# Mutating a minibinder against prefoldin subunit 4

The target is prefoldin subunit 4 from a protostome, part of a chaperone complex that helps new proteins fold. Its site combines helical surfaces, both nonpolar and charged, with neighboring strands.

Target sequence: MMASAGSAQNVGKGSFKPDSDVHITYEDQEKINRFARHNARLEELKEELKGKETDLRNIGDAEEELILVDSSGEDIPCLMGEVFVYQDGDRTQSMLERMKERLRGQVDALKGQCKEVQEAMSALKTQLYAKFGDNINLEPDEE

Starting 65-residue minibinder: SSFSPSSKEEVEELRKEFEEAAKKIKDPELRPIAIAIYEIFLRGGSGSVKVARKLLDIILRESNS

Binder helix 2 lies against target Ile76, Pro77 and Met80 on the strands and reaches the helices too, while binder helix 3 runs along target Asp55, Ile59, Ala62 and Met99. All structures and binding effects here are computed, and none has been tested experimentally. Each design is compared with the baseline, the best design so far.

## I37Y+V51D

What happens to binding if we introduce I37Y+V51D? Predicted binding decreases. Binder Ile37 grazes target Leu96 and binder Val51 rests on target Ala62, but the mutant cannot be placed reliably. Extra bulk or a charge beside nonpolar surface could be responsible.

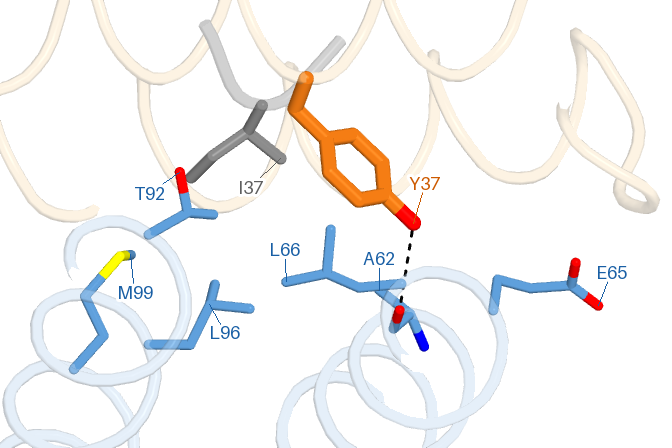
I37Y near target Leu66, Thr92 and Leu96, with the old side chain gray, the new one orange and target residues blue. Only one of the repeated predictions is pictured each time, with dashes for its possible hydrogen bonds; the discussion ignores those that don't recur across predictions.

## S48K

True or false: S48K would outperform the baseline. False, the two are predicted to tie. Binder Ser48 hydrogen-bonds to target Glu65, and lysine forms a salt bridge instead, apparently an even trade.

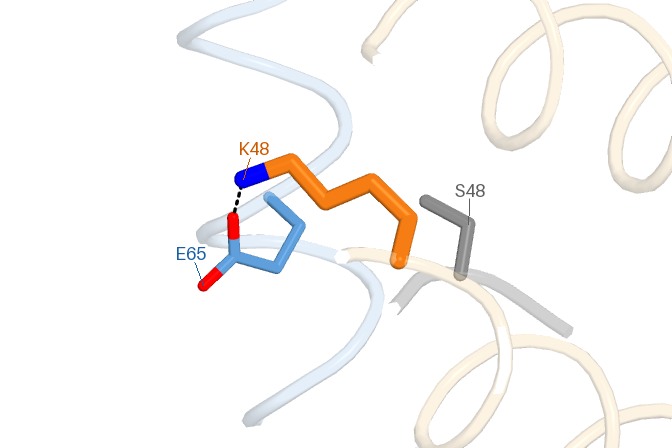
S48K beside target Glu65.

## R43S

If the baseline acquires R43S, which way does binding move? Probably nowhere; the prediction stays flat. Binder Arg43 leans on target Pro77, while serine finds no lasting partner, suggesting that this contact contributes little.

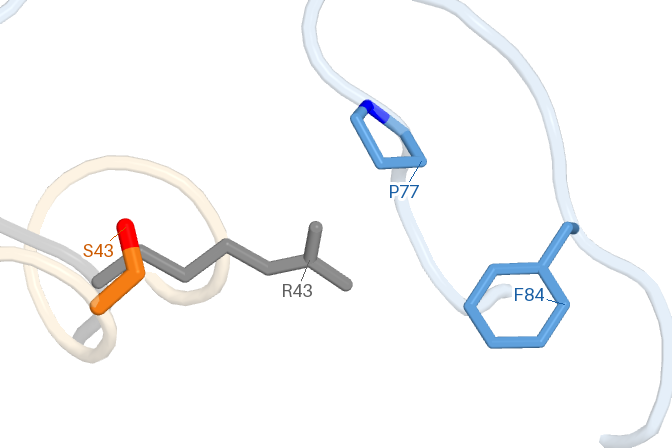
R43S with target Pro77 and Phe84.

## S48N+I59V

Does S48N+I59V give better affinity than the baseline? No, predicted affinity is about equal. Binder Asn48 loses the hydrogen bond to target Glu65, and the shorter Val59 only brushes target Met99. New contacts, including a salt bridge from binder Glu29 to target Arg98, may compensate.

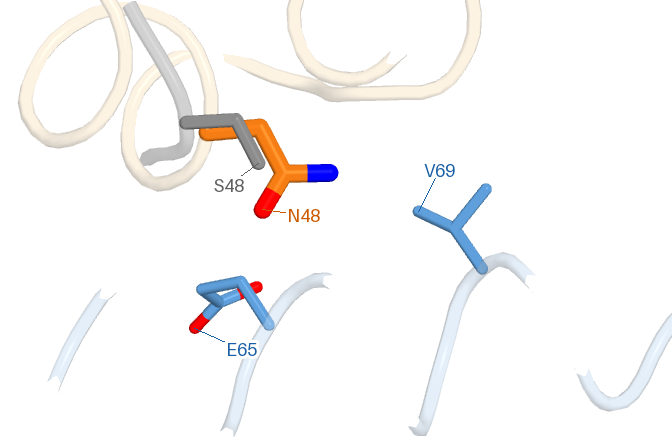
S48N with target Glu65 and Val69.

## R61E

Suppose we introduce R61E: what happens to binding? It is predicted to decrease. Binder Arg61 forms a salt bridge with target Asp55, whereas the mutant has no dependable placement. Glutamate puts like charges together, so repulsion is a plausible cause.

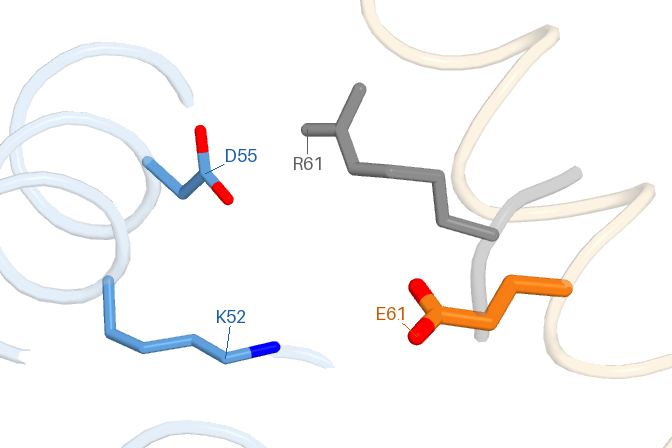
R61E with target Lys52 and Asp55.

## I37Q+L55F

True or false: I37Q+L55F would beat the baseline. False, it is expected to underperform. Binder Leu55 nestles among target Ile59, Leu96 and Met99, with binder Ile37 nearby. The mutant's position is uncertain; phenylalanine may crowd this nonpolar patch, or glutamine may be too polar for it.

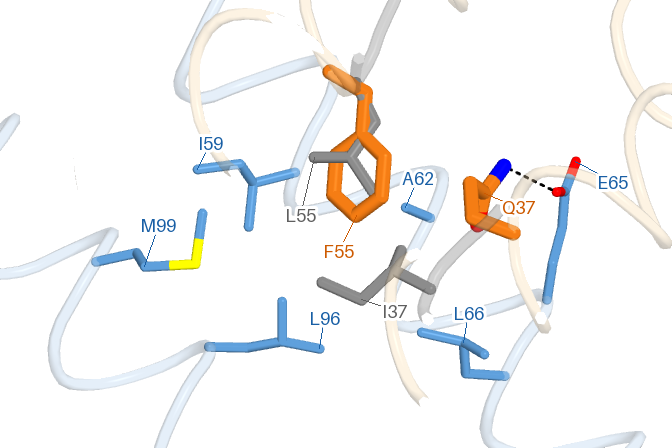
I37Q+L55F among target Ile59, Ala62, Leu96 and Met99.

## S48Y+L55V

With S48Y+L55V, which direction would binding move? Most likely neither up nor down, by the prediction. The binder shifts, and its Tyr48 lies against target Glu65 and Val69 without serine's hydrogen bond. Binder Val55 keeps target Ile59 but loses Leu96 and Met99. The ring's added surface may offset that loss.

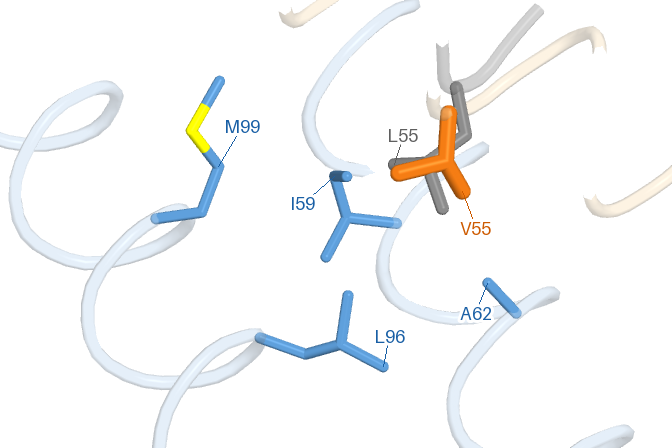
L55V with target Ile59, Ala62, Leu96 and Met99.

## I40A

Does I40A improve affinity? No, modeled affinity is about the same. Binder Ile40 touches target Ile76 and Thr92, whereas alanine only skims target Leu66 and Val69 as the binder shifts. Binder Lys54 also leaves target Asn58. The contacts do not explain why these losses are tolerated.

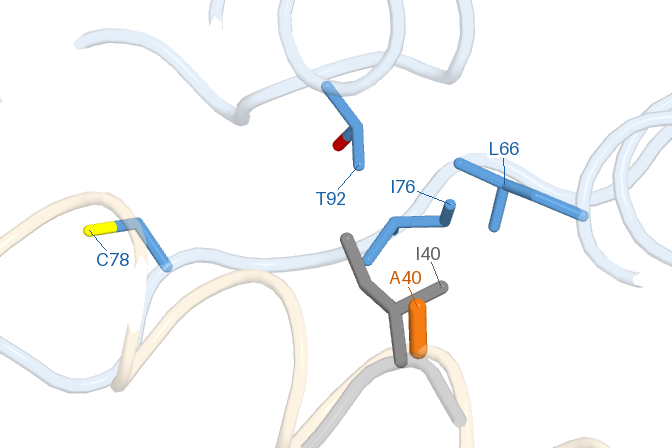
I40A with target Leu66, Ile76 and Thr92.

## R43Y+I58R

What does introducing R43Y+I58R do to binding? Computed binding decreases. Binder Arg43 meets target Pro77, and binder Ile58 covers target Asp55 and Ile59; the mutant yields no trustworthy arrangement. Arginine may suit target Ile59 poorly, though tyrosine could also be responsible.

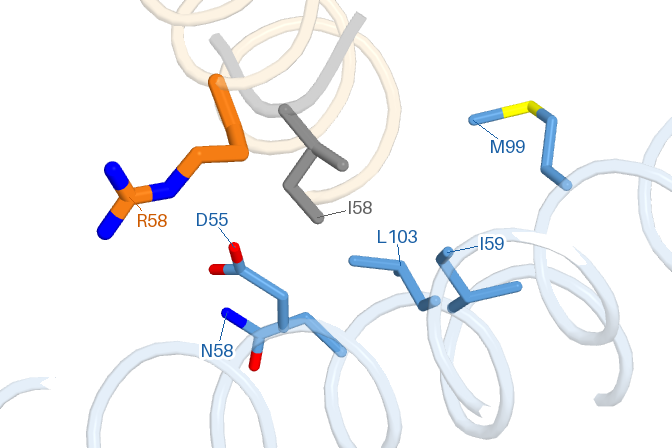
I58R, overlaid on the earlier pose, with target Asp55, Asn58 and Ile59.

## E62Q

True or false: E62Q would outperform the baseline. True, it is predicted to bind better. Binder Glu62 pairs with target Lys52, touches Leu103 and hydrogen-bonds to Gln106. Glutamine instead hydrogen-bonds to target Arg102 and Gln106. Its neutral amide both donates and accepts hydrogen bonds and may cost less to remove from water. This design becomes the baseline.

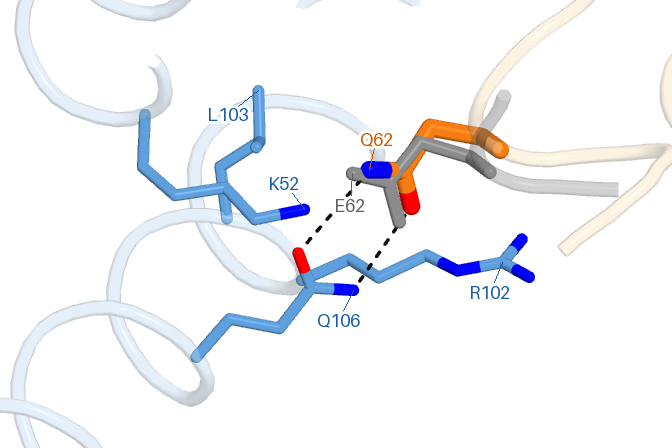
E62Q with target Lys52, Arg102, Leu103 and Gln106.

## I33E+A36I

If the baseline acquires I33E+A36I, where does binding go? Sharply upward, the prediction says. Binder Glu33 keeps isoleucine's contact with target Met95 and adds a salt bridge to target Arg102. Where binder Ala36 meets target Gln87, the larger Ile36 reaches target Arg91, Thr92 and Met95.

The binder shifts, pairing its Glu39 with target Arg91 and its Arg43 with target Asp70, while its Asp27 and Phe41 lose contacts. Charge pairing and fuller packing may both help, but their shares cannot be separated. Both mutations carry forward.

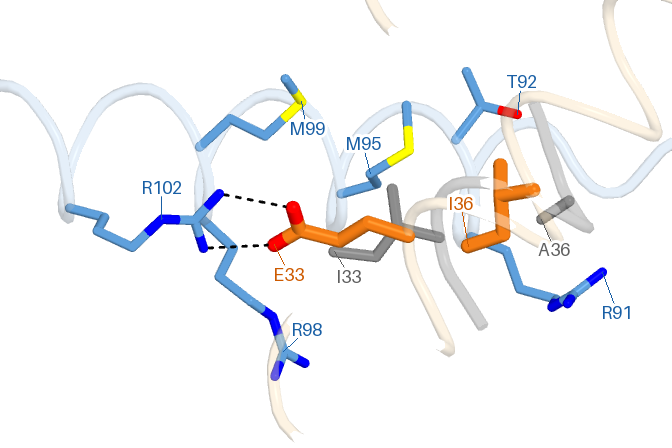
I33E+A36I with target Arg91, Thr92, Met95 and Arg102, the old binder overlaid on the new pose.

## V51A

Does V51A give better affinity than the baseline? No, predicted affinity is poorer. Binder Val51 touches target Ala62, Glu65 and Leu66, and alanine no longer reaches Leu66. The binder also shifts, breaking the salt bridges from its Glu33 and Glu39, which may add to the cost.

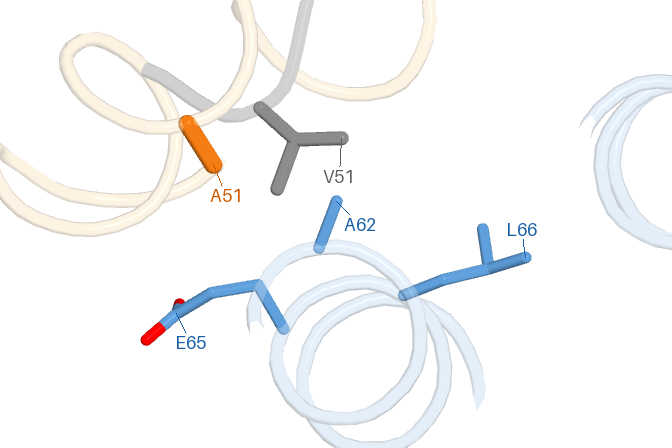
V51A with target Ala62, Glu65 and Leu66.

## P32E+V51A

What happens if we introduce P32E+V51A? Predicted binding increases. Binder Pro32 has no steady partner, but Glu32 lies against target Met80. In the shifted binder, Ile35 and Ile36 join it there, although Ala51 again misses target Leu66 and binder Glu39 loses target Arg91.

Since V51A alone fares worse, P32E accounts for the recovery. Glutamate gains no salt bridge, so the benefit may come from packing or from freeing the helix of proline's constraints. Both mutations enter the baseline.

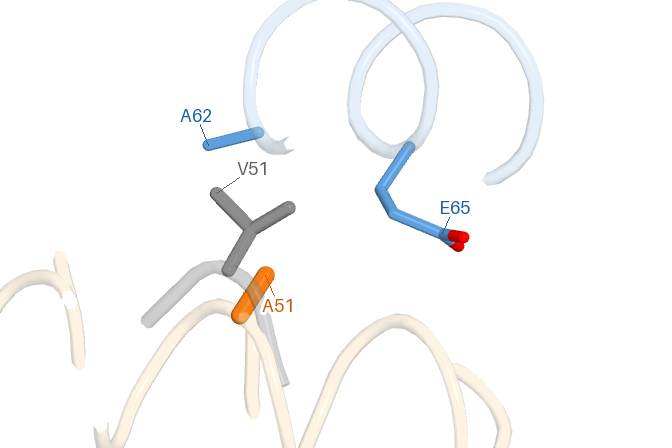
V51A with target Ala62 and Glu65, the old binder overlaid on the new pose.

## I36M+E39H

True or false: I36M+E39H would surpass the baseline. False, it is predicted to fall far short. Binder Ile36 spans target Met80, Gln87 and Met95, while methionine meets target Arg91 and Met95. Binder His39 keeps glutamate's contact with target Cys78 and adds Gln87. Reduced packing against Met80 may matter, but neither mutation is isolated.

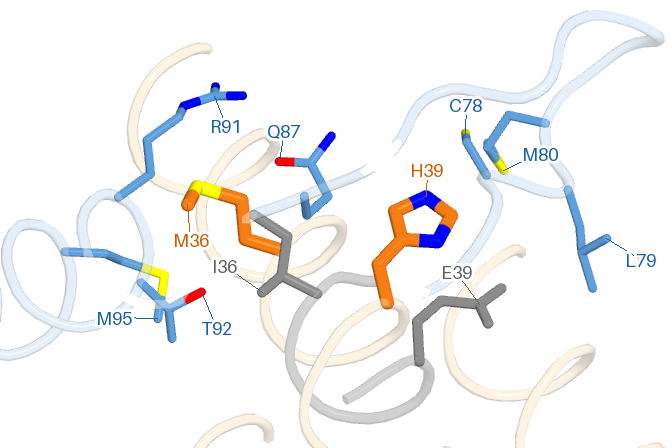
I36M+E39H with target Cys78, Met80, Gln87, Arg91 and Met95.

## I35M+I36L

Which way would I35M+I36L move binding? Steeply downward, in the model. Binder Ile35 and Ile36 both touch target Met80. Afterward, binder Met35 has no stable contact, Leu36 turns to target Arg91 and Thr92 while keeping Met95, and binder Glu32 leaves Met80 too. Both replacements are nonpolar, so shape seems to matter.

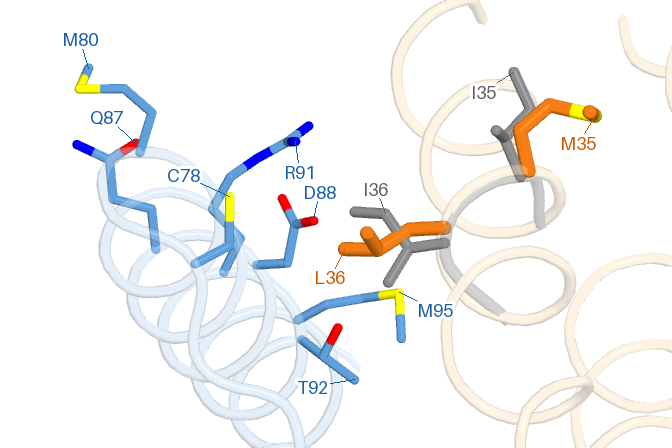
I35M+I36L with target Met80, Arg91, Thr92 and Met95.

## I35Y+R43L

Does I35Y+R43L raise affinity? No, expected affinity is far poorer. Binder Tyr35 loses isoleucine's hold on target Met80, and binder Leu43 loses arginine's on target Ile76. The binder shifts, and its Glu32 and Ile36 also leave Met80, suggesting a looser fit along the strands.

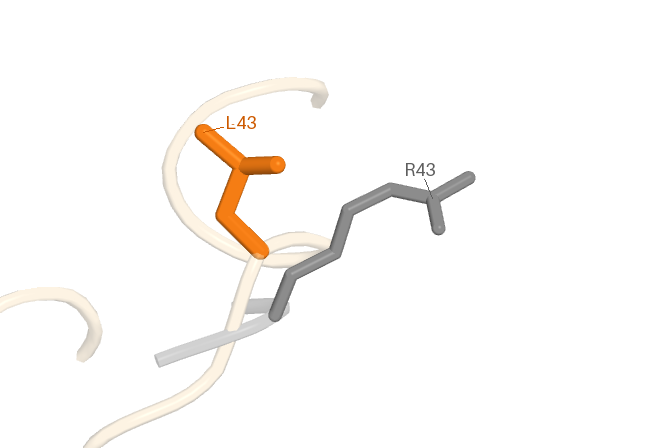
R43L, the old binder overlaid on the new pose, with no target residue near enough to draw.

## I40W+R43M

Suppose we introduce I40W+R43M: how does binding respond? It is predicted to decrease. Binder Trp40 keeps target Gln87 and trades Ile76 for Leu66 and Thr92, while binder Met43 exchanges target Ile76 for Cys78. Binder Glu32, Ile35 and Ile36 all lose target Met80, perhaps because the bulky ring displaces their helix.

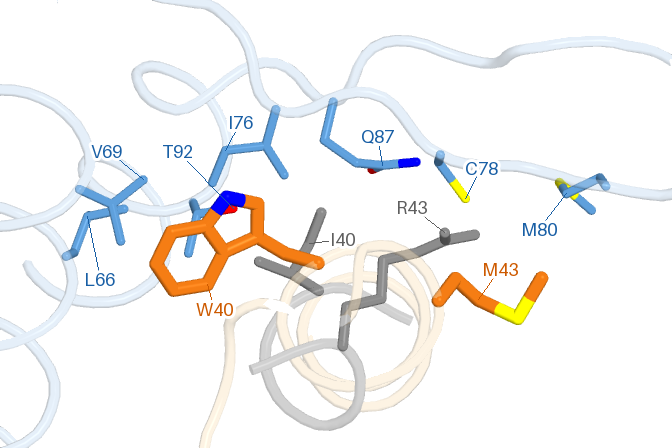
I40W+R43M with target Leu66, Cys78, Gln87 and Thr92, the old binder overlaid on the new pose.

## I36V+R43M

True or false: I36V+R43M would outperform the baseline. False, its computed binding is much weaker. Binder Val36 keeps target Met95 but swaps Met80 and Gln87 for Arg91, and binder Met43 only grazes the area around target Ile76. The shifted binder regains its Glu39 salt bridge to target Arg91, apparently too little to replace the lost packing.

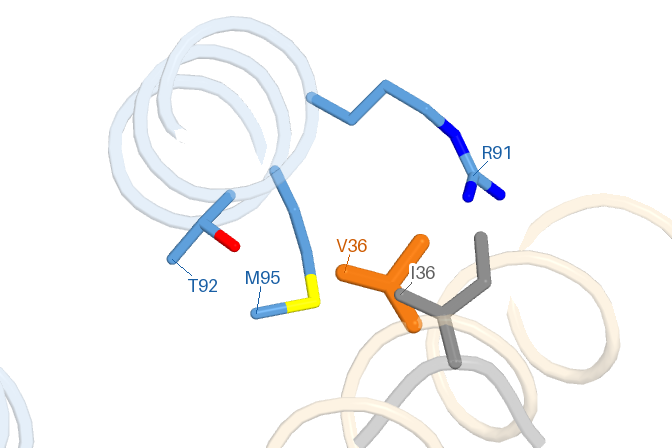
I36V with target Arg91, Thr92 and Met95, the old binder overlaid on the new pose.

## I36A

If the baseline acquires I36A, which direction does binding take? Far downward, by the prediction. Alanine retains target Met95 but loses Met80 and Gln87. Binder Glu32 and Ile35 also leave target Met80, and binder Glu39 leaves target Cys78. This lone mutation suggests that Ile36 anchors its neighbors against the strands.

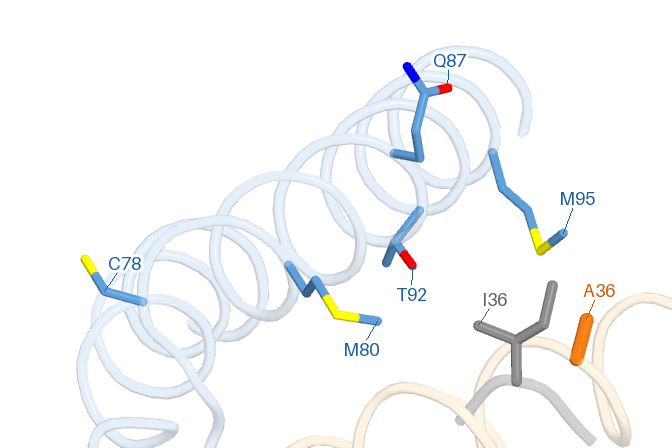
I36A with target Cys78, Met80, Gln87 and Met95.

## P32E+I33E+A36I+V51A+E62Q

The best design overall carries these mutations and is predicted to bind far better than the start, with a confidently modeled interface.

Final sequence: SSFSPSSKEEVEELRKEFEEAAKKIKDPELREEAIIIYEIFLRGGSGSVKAARKLLDIILRQSNS

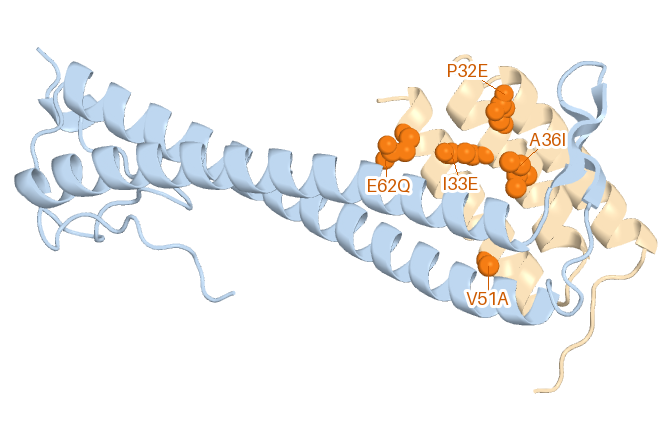
The final complex, with the target pale blue, the binder pale orange and the mutated side chains as orange spheres.

## What this target wants from a binder

On binder helix 2, the predictions favor isoleucine at position 36, spanning target Met80, Gln87 and Met95, with binder Glu32 and Ile35 also gathered around Met80. Acidic binder residues at 29 and 33 pair with target Arg102.

On binder helix 3, they favor positive Arg61 opposite target Asp55 and neutral Gln62 beside target Gln106. Nonpolar binder Leu55, Ile58 and Ile59 cover the patch formed by target Ile59, Leu96 and Met99. Binder position 48 tolerates varied side chains in the starting design, and Ala51 is carried along without evidence that it helps.

The predictions argue against an acid at binder position 61 and alanine at 36. Paired mutations cast less certain doubt on other replacements at 35 and 36, charges at 51 or 58, and large rings at 40 or 55. Above all, they favor preserving the packing around target Met80, since every design that disturbs the final cluster there fares worse.